Interviewer: The target is the ribosomal subunit interface protein from Bradyrhizobium: MLIDVRTDGNVEAGEQLSQDVKASLHAVLHRYEDQVRRIDVQLSDAVSHKPSHDDKSCKIEVHRDGGEPIVAAHQDSFMEQAVRGAVHKLKRALDHAFGKEAVSDQLRDHR

The starting nanobody is: QLQLVESGGGLVQAGGSMRLSCAASRNIGNYESGWHRQAPGKQRELVAKIDGGSTNYADSVKGRFTISRDNTKNTVYLQMNSLKVEDTAVYYCAAGKRGGLSSYWGQGTQVTVSS

A model of the two together, with the target as the first chain:
Amino acid sequence: MLIDVRTDGNVEAGEQLSQDVKASLHAVLHRYEDQVRRIDVQLSDAVSHKPSHDDKSCKIEVHRDGGEPIVAAHQDSFMEQAVRGAVHKLKRALDHAFGKEAVSDQLRDHR
Amino acid sequence: QLQLVESGGGLVQAGGSMRLSCAASRNIGNYESGWHRQAPGKQRELVAKIDGGSTNYADSVKGRFTISRDNTKNTVYLQMNSLKVEDTAVYYCAAGKRGGLSSYWGQGTQVTVSS
């Protein structure tokens, strides 16, 4: 399972940030690792000249064989909360998508 | 590893002023710092954030609240003027490390604005 972490805007990039994000995703995505080919993470600090409450953003795209990528995104005040929120939304989206596909896979001997 | 301790909260009348302080256990130069609040029955919300020379404020407090930081004392301040009953909440000091995911939160200080 390949995880690519990219930063944009005013986000200070570093190996520690990338490792922390990868650890958070591994904790959630372990049960789906055989169904996921690649994960693209985009971290950004969306600087707004208007009042800004949630200027940190995390977008996660999960790529799989067959079908469209599964996407989750979240904005928050600090990067940890932006990542946590996106991962939480991603888990819900994966449970929806692979929960139905996992039922089909339990019956894969019929295929 | 970073400890944050709030002080300065309490009871204040509407229209009054109050200053909150947040003492950090060590240098916070690598951190963004800010104040959040949580009123009864509401989600925690950002009040103000300071990062280097940049400040950001929630619309509801803009023009009334001022965040500042004293790097020699490792302390973040929130000056609250023209207080309203709607400002009643538990106020939390928070800091987020640049280039990482670590964030740290104080235990909160109660601010109660009476009419």

Designer: Every structure and outcome here reflects how a prediction model sees the interface, and none is a laboratory measurement.

Interviewer: Numbering each chain sequentially, the first swap is N56Y, in the binder's CDR2. What does it do?

Designer: Asn56 only grazes the target's Asp55. With tyrosine, predicted affinity is about unchanged, so the starting design remains our baseline. The ring lies against the target's Pro51, Ser52 and His53, and the binder's Lys49 gains a hydrogen bond to the Ser52 backbone. The binder's Glu32 meets the target's Phe78 but also nears the like charge of Asp55, which may offset the gains.

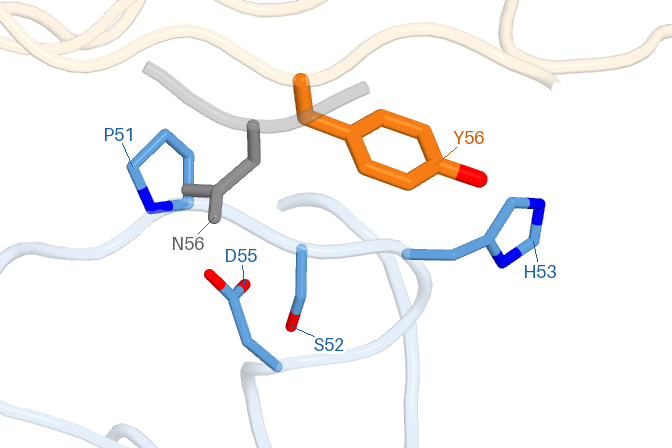
N56Y, with the old side chain in gray, the new one in orange, and target residues Pro51, Ser52, His53 and Asp55 in blue. Here and below, any dashes link polar atoms that lie close in one sampled model; the discussion ignores those that don't recur across predictions.

Interviewer: What about S102R, in CDR3?

Designer: Ser102 sits at the fringe of the target's Glu80. This design outperforms the baseline in silico and takes its place. Arginine makes just as little contact with Glu80, but its neighbor Leu101 gains a backbone-to-backbone hydrogen bond with that residue. The benefit may therefore be indirect, coming from how the loop settles.

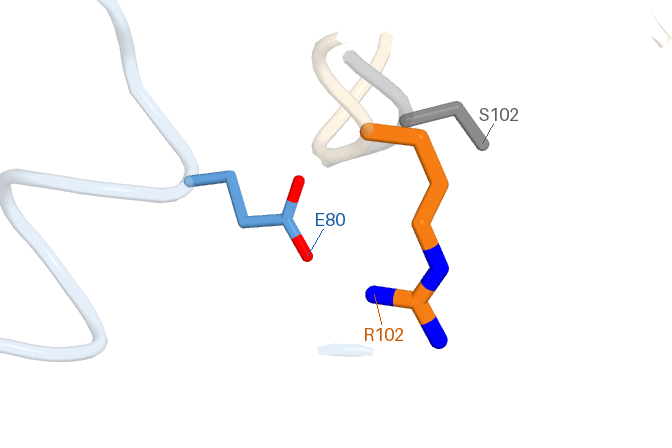
S102R beside the target's Glu80.

Interviewer: And S103M, next door?

Designer: Ser103 rests against the target's Phe78 and hydrogen bonds to Glu80 and Gln81, with its backbone also bonding to Glu80. Computed binding goes up, and Met103 joins Arg102 in the baseline. Methionine gives up those bonds and fits against all three residues. The binder's His36 shifts its hydrogen bond from the target's Ser77 to Gln81, and the binder's Leu101 moves its backbone bond from Glu80 to the target's Asp20. Covering this patch with a long nonpolar side chain seems worth more than serine's polar bonds.

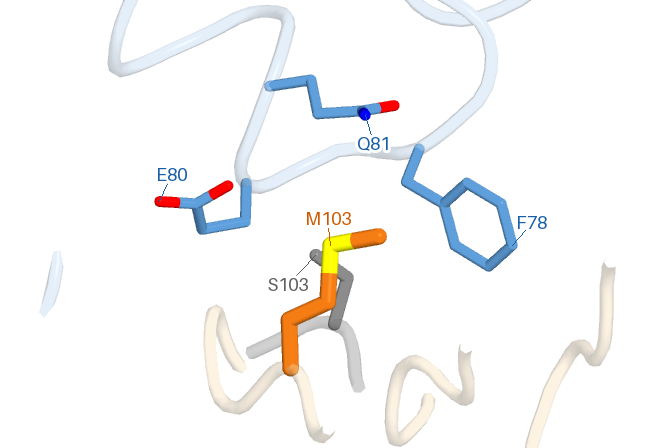
S103M with the target's Phe78, Glu80 and Gln81.

Interviewer: How does Y57F fare, in CDR2?

Designer: Tyr57 hydrogen bonds through its backbone to the target's His53. The prediction hardly moves, and the baseline keeps tyrosine. Phenylalanine only brushes His53, which suggests that neither the bond nor the hydroxyl contributes much.

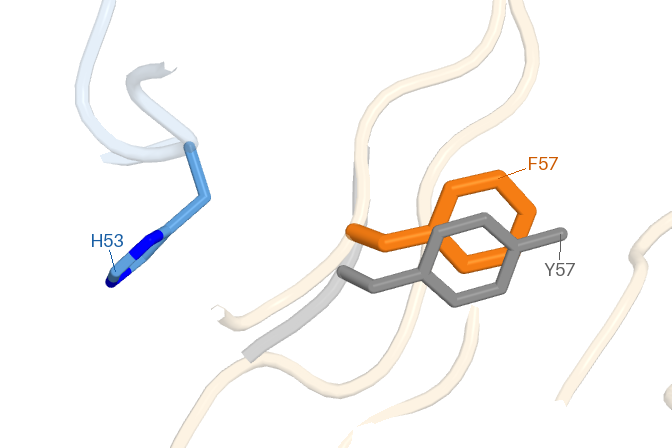
Y57F near the target's His53.

Interviewer: What happens with L101Y and R102H together?

Designer: Leu101 nestles among the target's helical residues Leu17, Asp20, Val21, Met79, Glu80 and Val83, while Arg102 just reaches Asp20. Predicted affinity increases, and both swaps enter the baseline. Tyr101 lies against Asp20, Glu80 and Val83, and His102 stays peripheral. The backbones of Tyr101 and the binder's Met103 both hydrogen bond to Glu80. An aromatic ring may seat the loop better on the helices, though the credit cannot be divided between the swaps.

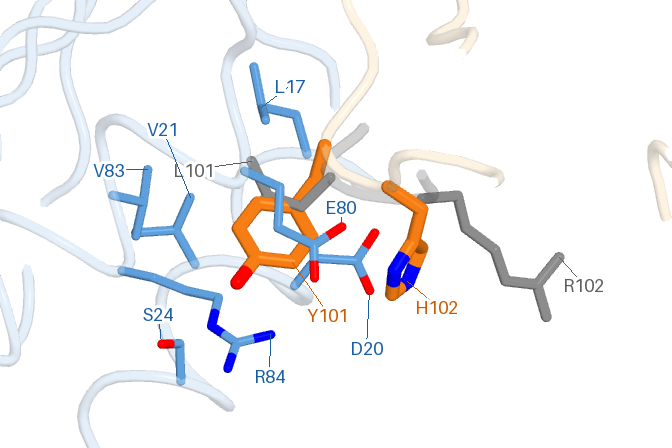
L101Y and R102H among target residues including Leu17, Asp20, Val21, Glu80 and Val83.

Interviewer: What about pairing E32A, in CDR1, with N56H?

Designer: Glu32 forms a salt bridge with the target's Lys56, despite lying near its acidic Asp45 and Asp55. The binder's Asn56 now contacts the target's Ser52 and His53, bonding to the Ser52 backbone. Computed binding goes down sharply, and the pair is dropped. Ala32 merely skims the target's Phe78, while His56 touches and hydrogen bonds to His53. The lost salt bridge is a plausible cause, but neither swap is isolated.

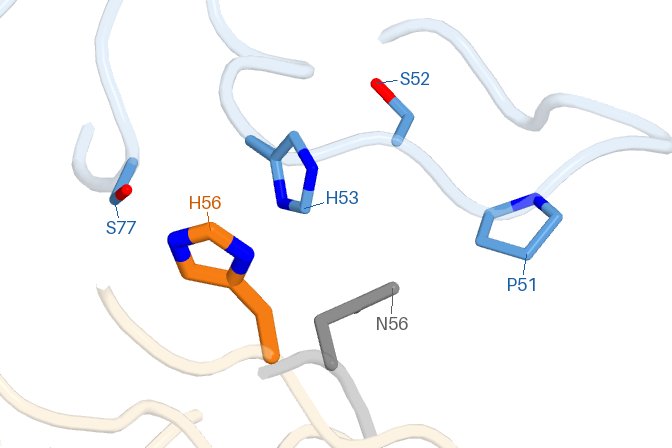
N56H with the target's Pro51, Ser52, His53 and Ser77.

Interviewer: What does Y101M do?

Designer: Tyr101 covers the target's Asp20, Glu80 and Val83 and bonds to the Glu80 backbone. The methionine design is expected to be a weaker binder, so tyrosine stays. Methionine reaches the same residues plus Val21, but the backbone bond disappears. A flexible chain may hold the loop less well than a rigid ring, even while touching more of the target.

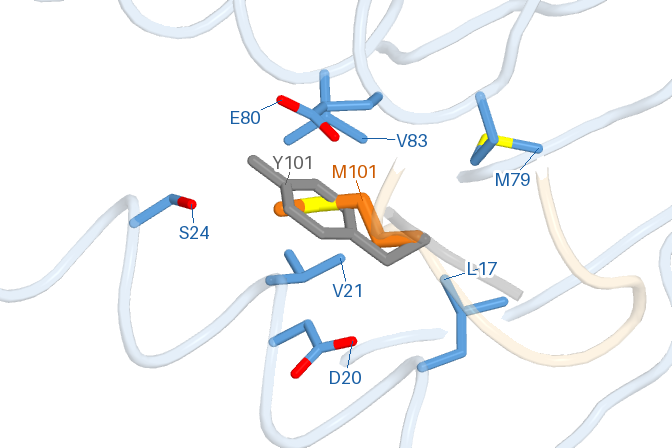
Y101M amid target residues including Asp20, Val21, Glu80 and Val83.

Interviewer: And M103N?

Designer: Met103 lies across the target's Phe78, Glu80 and Gln81, with a backbone bond to Glu80. Predicted affinity decreases steeply, and the baseline stands. The model cannot place this binder reliably, so there are no new contacts to interpret. Asparagine is probably too short and polar to replace methionine's packing.

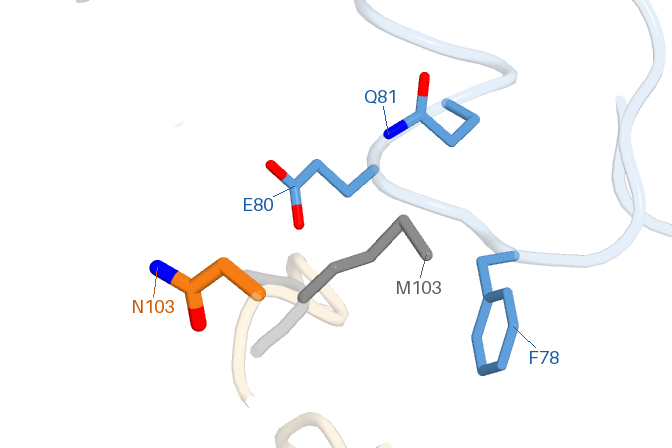
M103N with the target's Phe78, Glu80 and Gln81.

Interviewer: Suppose S33G in CDR1 comes with G96A in CDR3?

Designer: Ser33 and Gly96 each make only glancing contact with the target's Phe78. The design performs about level with the baseline in silico, and neither swap is kept. Ala96 now presses against Phe78, while Gly33 remains marginal. The added methyl group may offer little, or losing the serine may cancel its benefit.

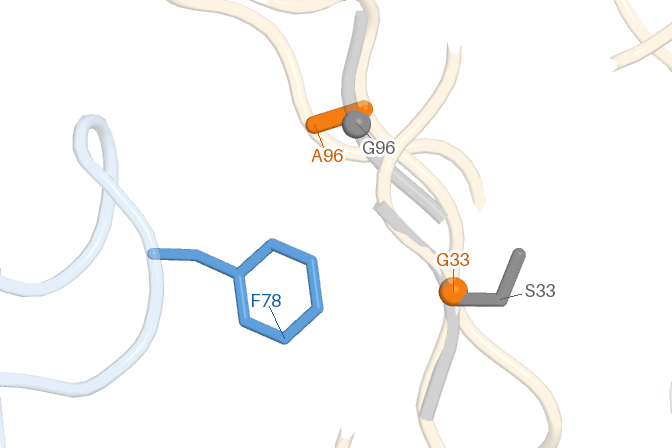
G96A and S33G around the target's Phe78.

Interviewer: What comes of K49Q, in CDR2?

Designer: Lys49 forms a salt bridge with the target's Asp55, close to the target's Lys56. It also leans on Ser77 and Phe78 and bonds to the Ser77 backbone. The swap is expected to hurt badly, so lysine remains. Glutamine preserves that hydrogen bond but loses the salt bridge and the packing, and the binder's His36 lets go of the target's Gln81. Hydrogen bonding alone apparently cannot replace lysine's charge and reach.

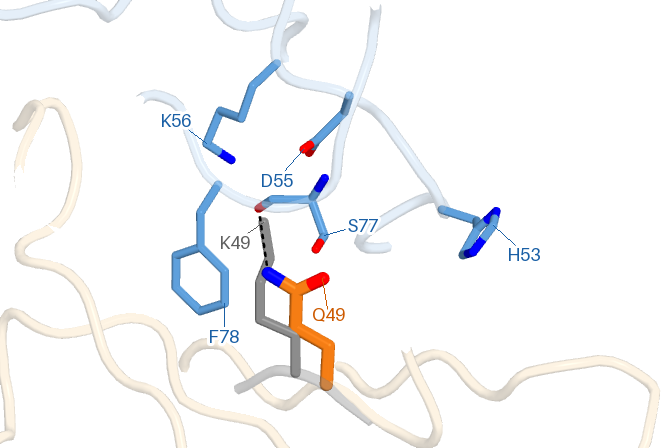
K49Q with the target's His53, Asp55, Lys56, Ser77 and Phe78.

Interviewer: How about N56L combined with G96W?

Designer: Asn56 sits against the target's Ser52 and His53, and Gly96 is at the edge of its Phe78. This design underperforms by a wide margin in silico and is set aside. No dependable binding arrangement emerges. Tryptophan may be too bulky for the space by Phe78, although leucine could share the blame.

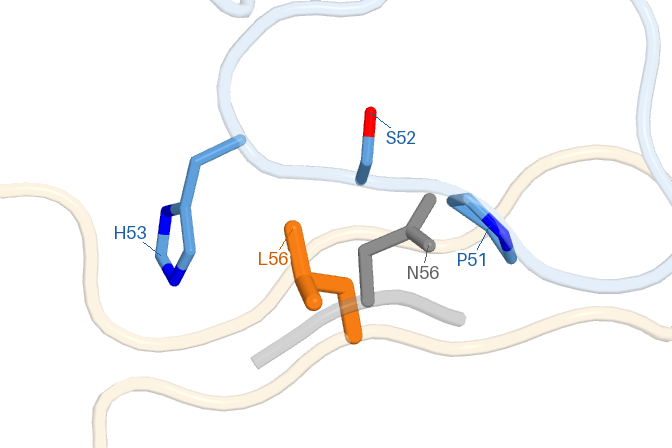
N56L beside the target's Pro51, Ser52 and His53.

Interviewer: And N56P alone?

Designer: That removes asparagine's hydrogen bond to the backbone of the target's Ser52. Computed binding holds roughly steady, and the baseline is unchanged. Proline still fits against Ser52 and His53. The binder's Tyr57 gains a backbone bond to His53, while its Asp51 approaches the like charge of the target's Asp55. Together with the tyrosine result, this suggests that binder position 56 is fairly tolerant.

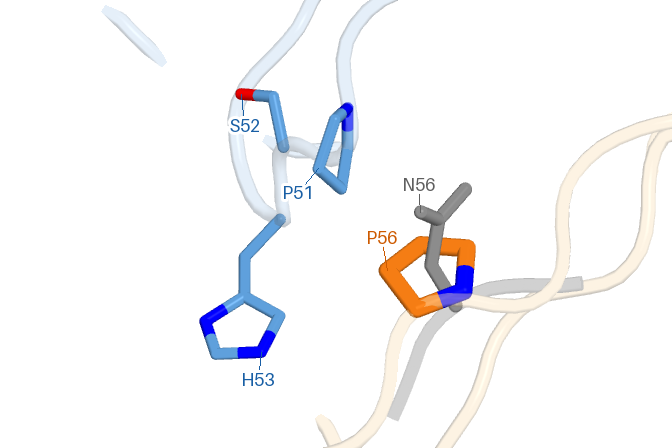
N56P beside the target's Pro51, Ser52 and His53.

Interviewer: What if N56K accompanies G96W?

Designer: Again, Asn56 starts against the target's Ser52 and His53, with Gly96 hardly reaching Phe78. The result is expected to be a much weaker binder and is not kept. Its position on the target is uncertain. Tryptophan is common to both of these pairs, making it the likelier culprit, though it never appears alone.

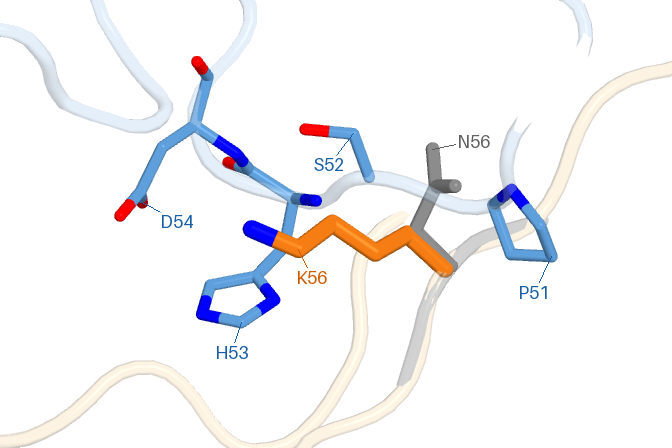
N56K, laid onto the earlier design's pose, with the target's Pro51, Ser52, His53 and Asp54.

Interviewer: What does M103T change?

Designer: Met103 spans the target's Phe78, Glu80 and Gln81. With threonine, computed binding goes far down, so methionine stays. The binder shifts on the target, Thr103 keeps only faint contact with Glu80, and the binder's His36 loses its bond to Gln81. A short, branched side chain probably cannot cover the same patch.

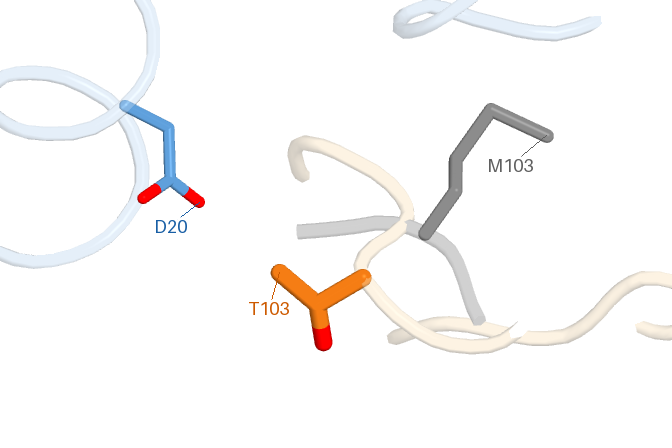
M103T, with the old binder laid onto the new pose, and the target's Asp20.

Interviewer: How does Y101K compare?

Designer: Tyr101 rests on the target's Asp20, Glu80 and Val83. Predicted affinity decreases greatly, and the swap is discarded. The model finds no trustworthy placement for the binder. Nearby acids might seem to invite lysine, but the site appears to depend more on shape and packing than on opposite charge.

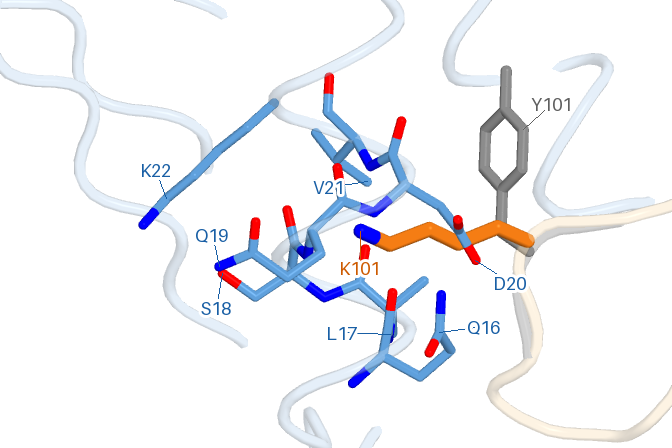
Y101K, laid onto the earlier design's pose, with the target's Gln16 through Lys22.

Interviewer: And Y101R?

Designer: It replaces the same ring over the target's Asp20, Glu80 and Val83. This design also underperforms heavily in silico, leaving the baseline intact. Its contacts cannot be assigned with confidence. Arginine has a flat end group, but on a flexible, charged side chain that seems a poor substitute for an aromatic ring.

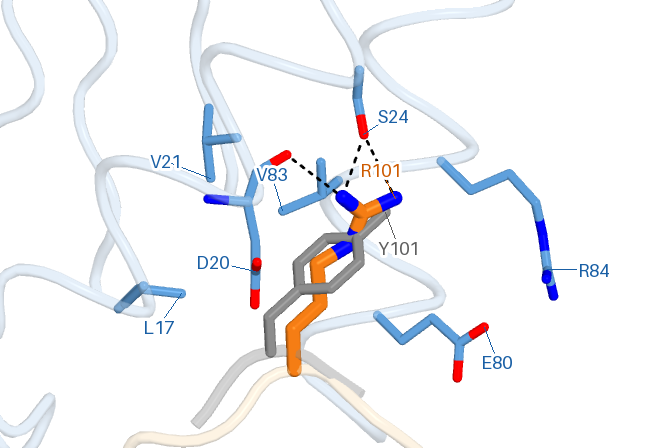
Y101R among target residues including Asp20, Glu80, Val83 and Arg84.

Interviewer: What about Y101G?

Designer: Glycine removes the whole side chain that meets the target's Asp20, Glu80 and Val83. That is expected to hurt severely, and tyrosine is retained. The prediction settles on no reliable complex. Lost packing and a floppier CDR3 are both reasonable explanations.

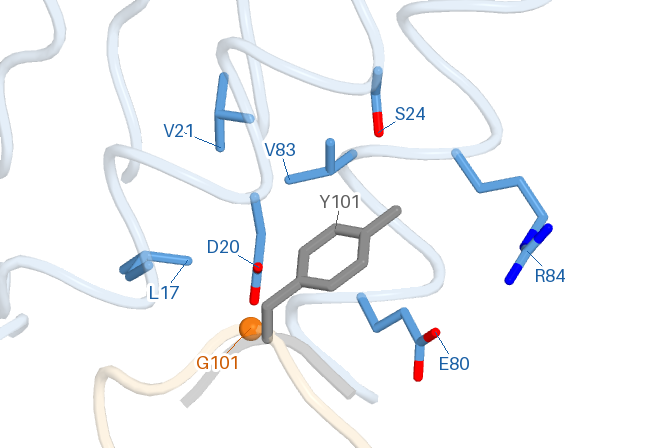
Y101G among target residues including Asp20, Val21, Glu80 and Val83.

Interviewer: Which design comes out best overall?

Designer: The one carrying L101Y, R102H and S103M. Its predicted binding is far better than the starting design's, and its interface is modelled with confidence. Its sequence is: QLQLVESGGGLVQAGGSMRLSCAASRNIGNYESGWHRQAPGKQRELVAKIDGGSTNYADSVKGRFTISRDNTKNTVYLQMNSLKVEDTAVYYCAAGKRGGYHMYWGQGTQVTVSS

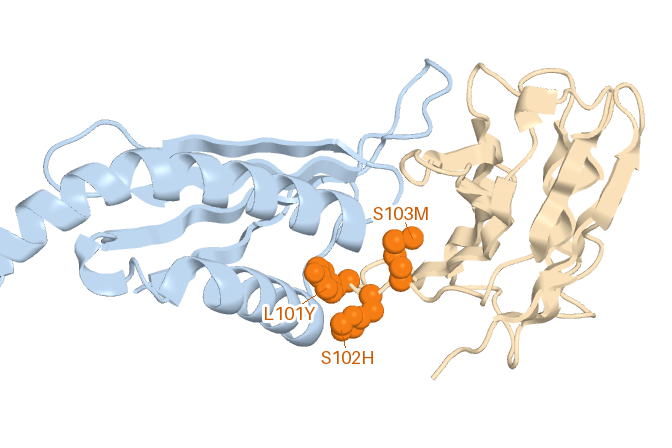
The whole final complex, with the target in pale blue, the binder in pale orange and the side chains that differ from the start as orange spheres.

Interviewer: So what does this target want from a binder?

Designer: The predictions favor large, uncharged side chains at two CDR3 positions. At 101 that means tyrosine over the target's Asp20, Glu80 and Val83, and at 103 it means methionine across Phe78, Glu80 and Gln81, with both backbones bonding to Glu80. Position 102 makes little direct contact.

They also favor keeping the charge pairs: the binder's Lys49 with the target's Asp55 and, less certainly, the binder's Glu32 with the target's Lys56. In the binder's framework, His36 meets the target's Phe78 and Gln81, and Leu46 meets its His53 and Ser77, though no swap tests their importance. Binder position 56 accepts tyrosine or proline, and 57 accepts phenylalanine, without predicted gain.

The predictions argue against positive charge or glycine at 101, and less strongly against methionine there. They also disfavor short polar side chains at 103, neutral glutamine at 49, and probably anything as bulky as tryptophan at 96.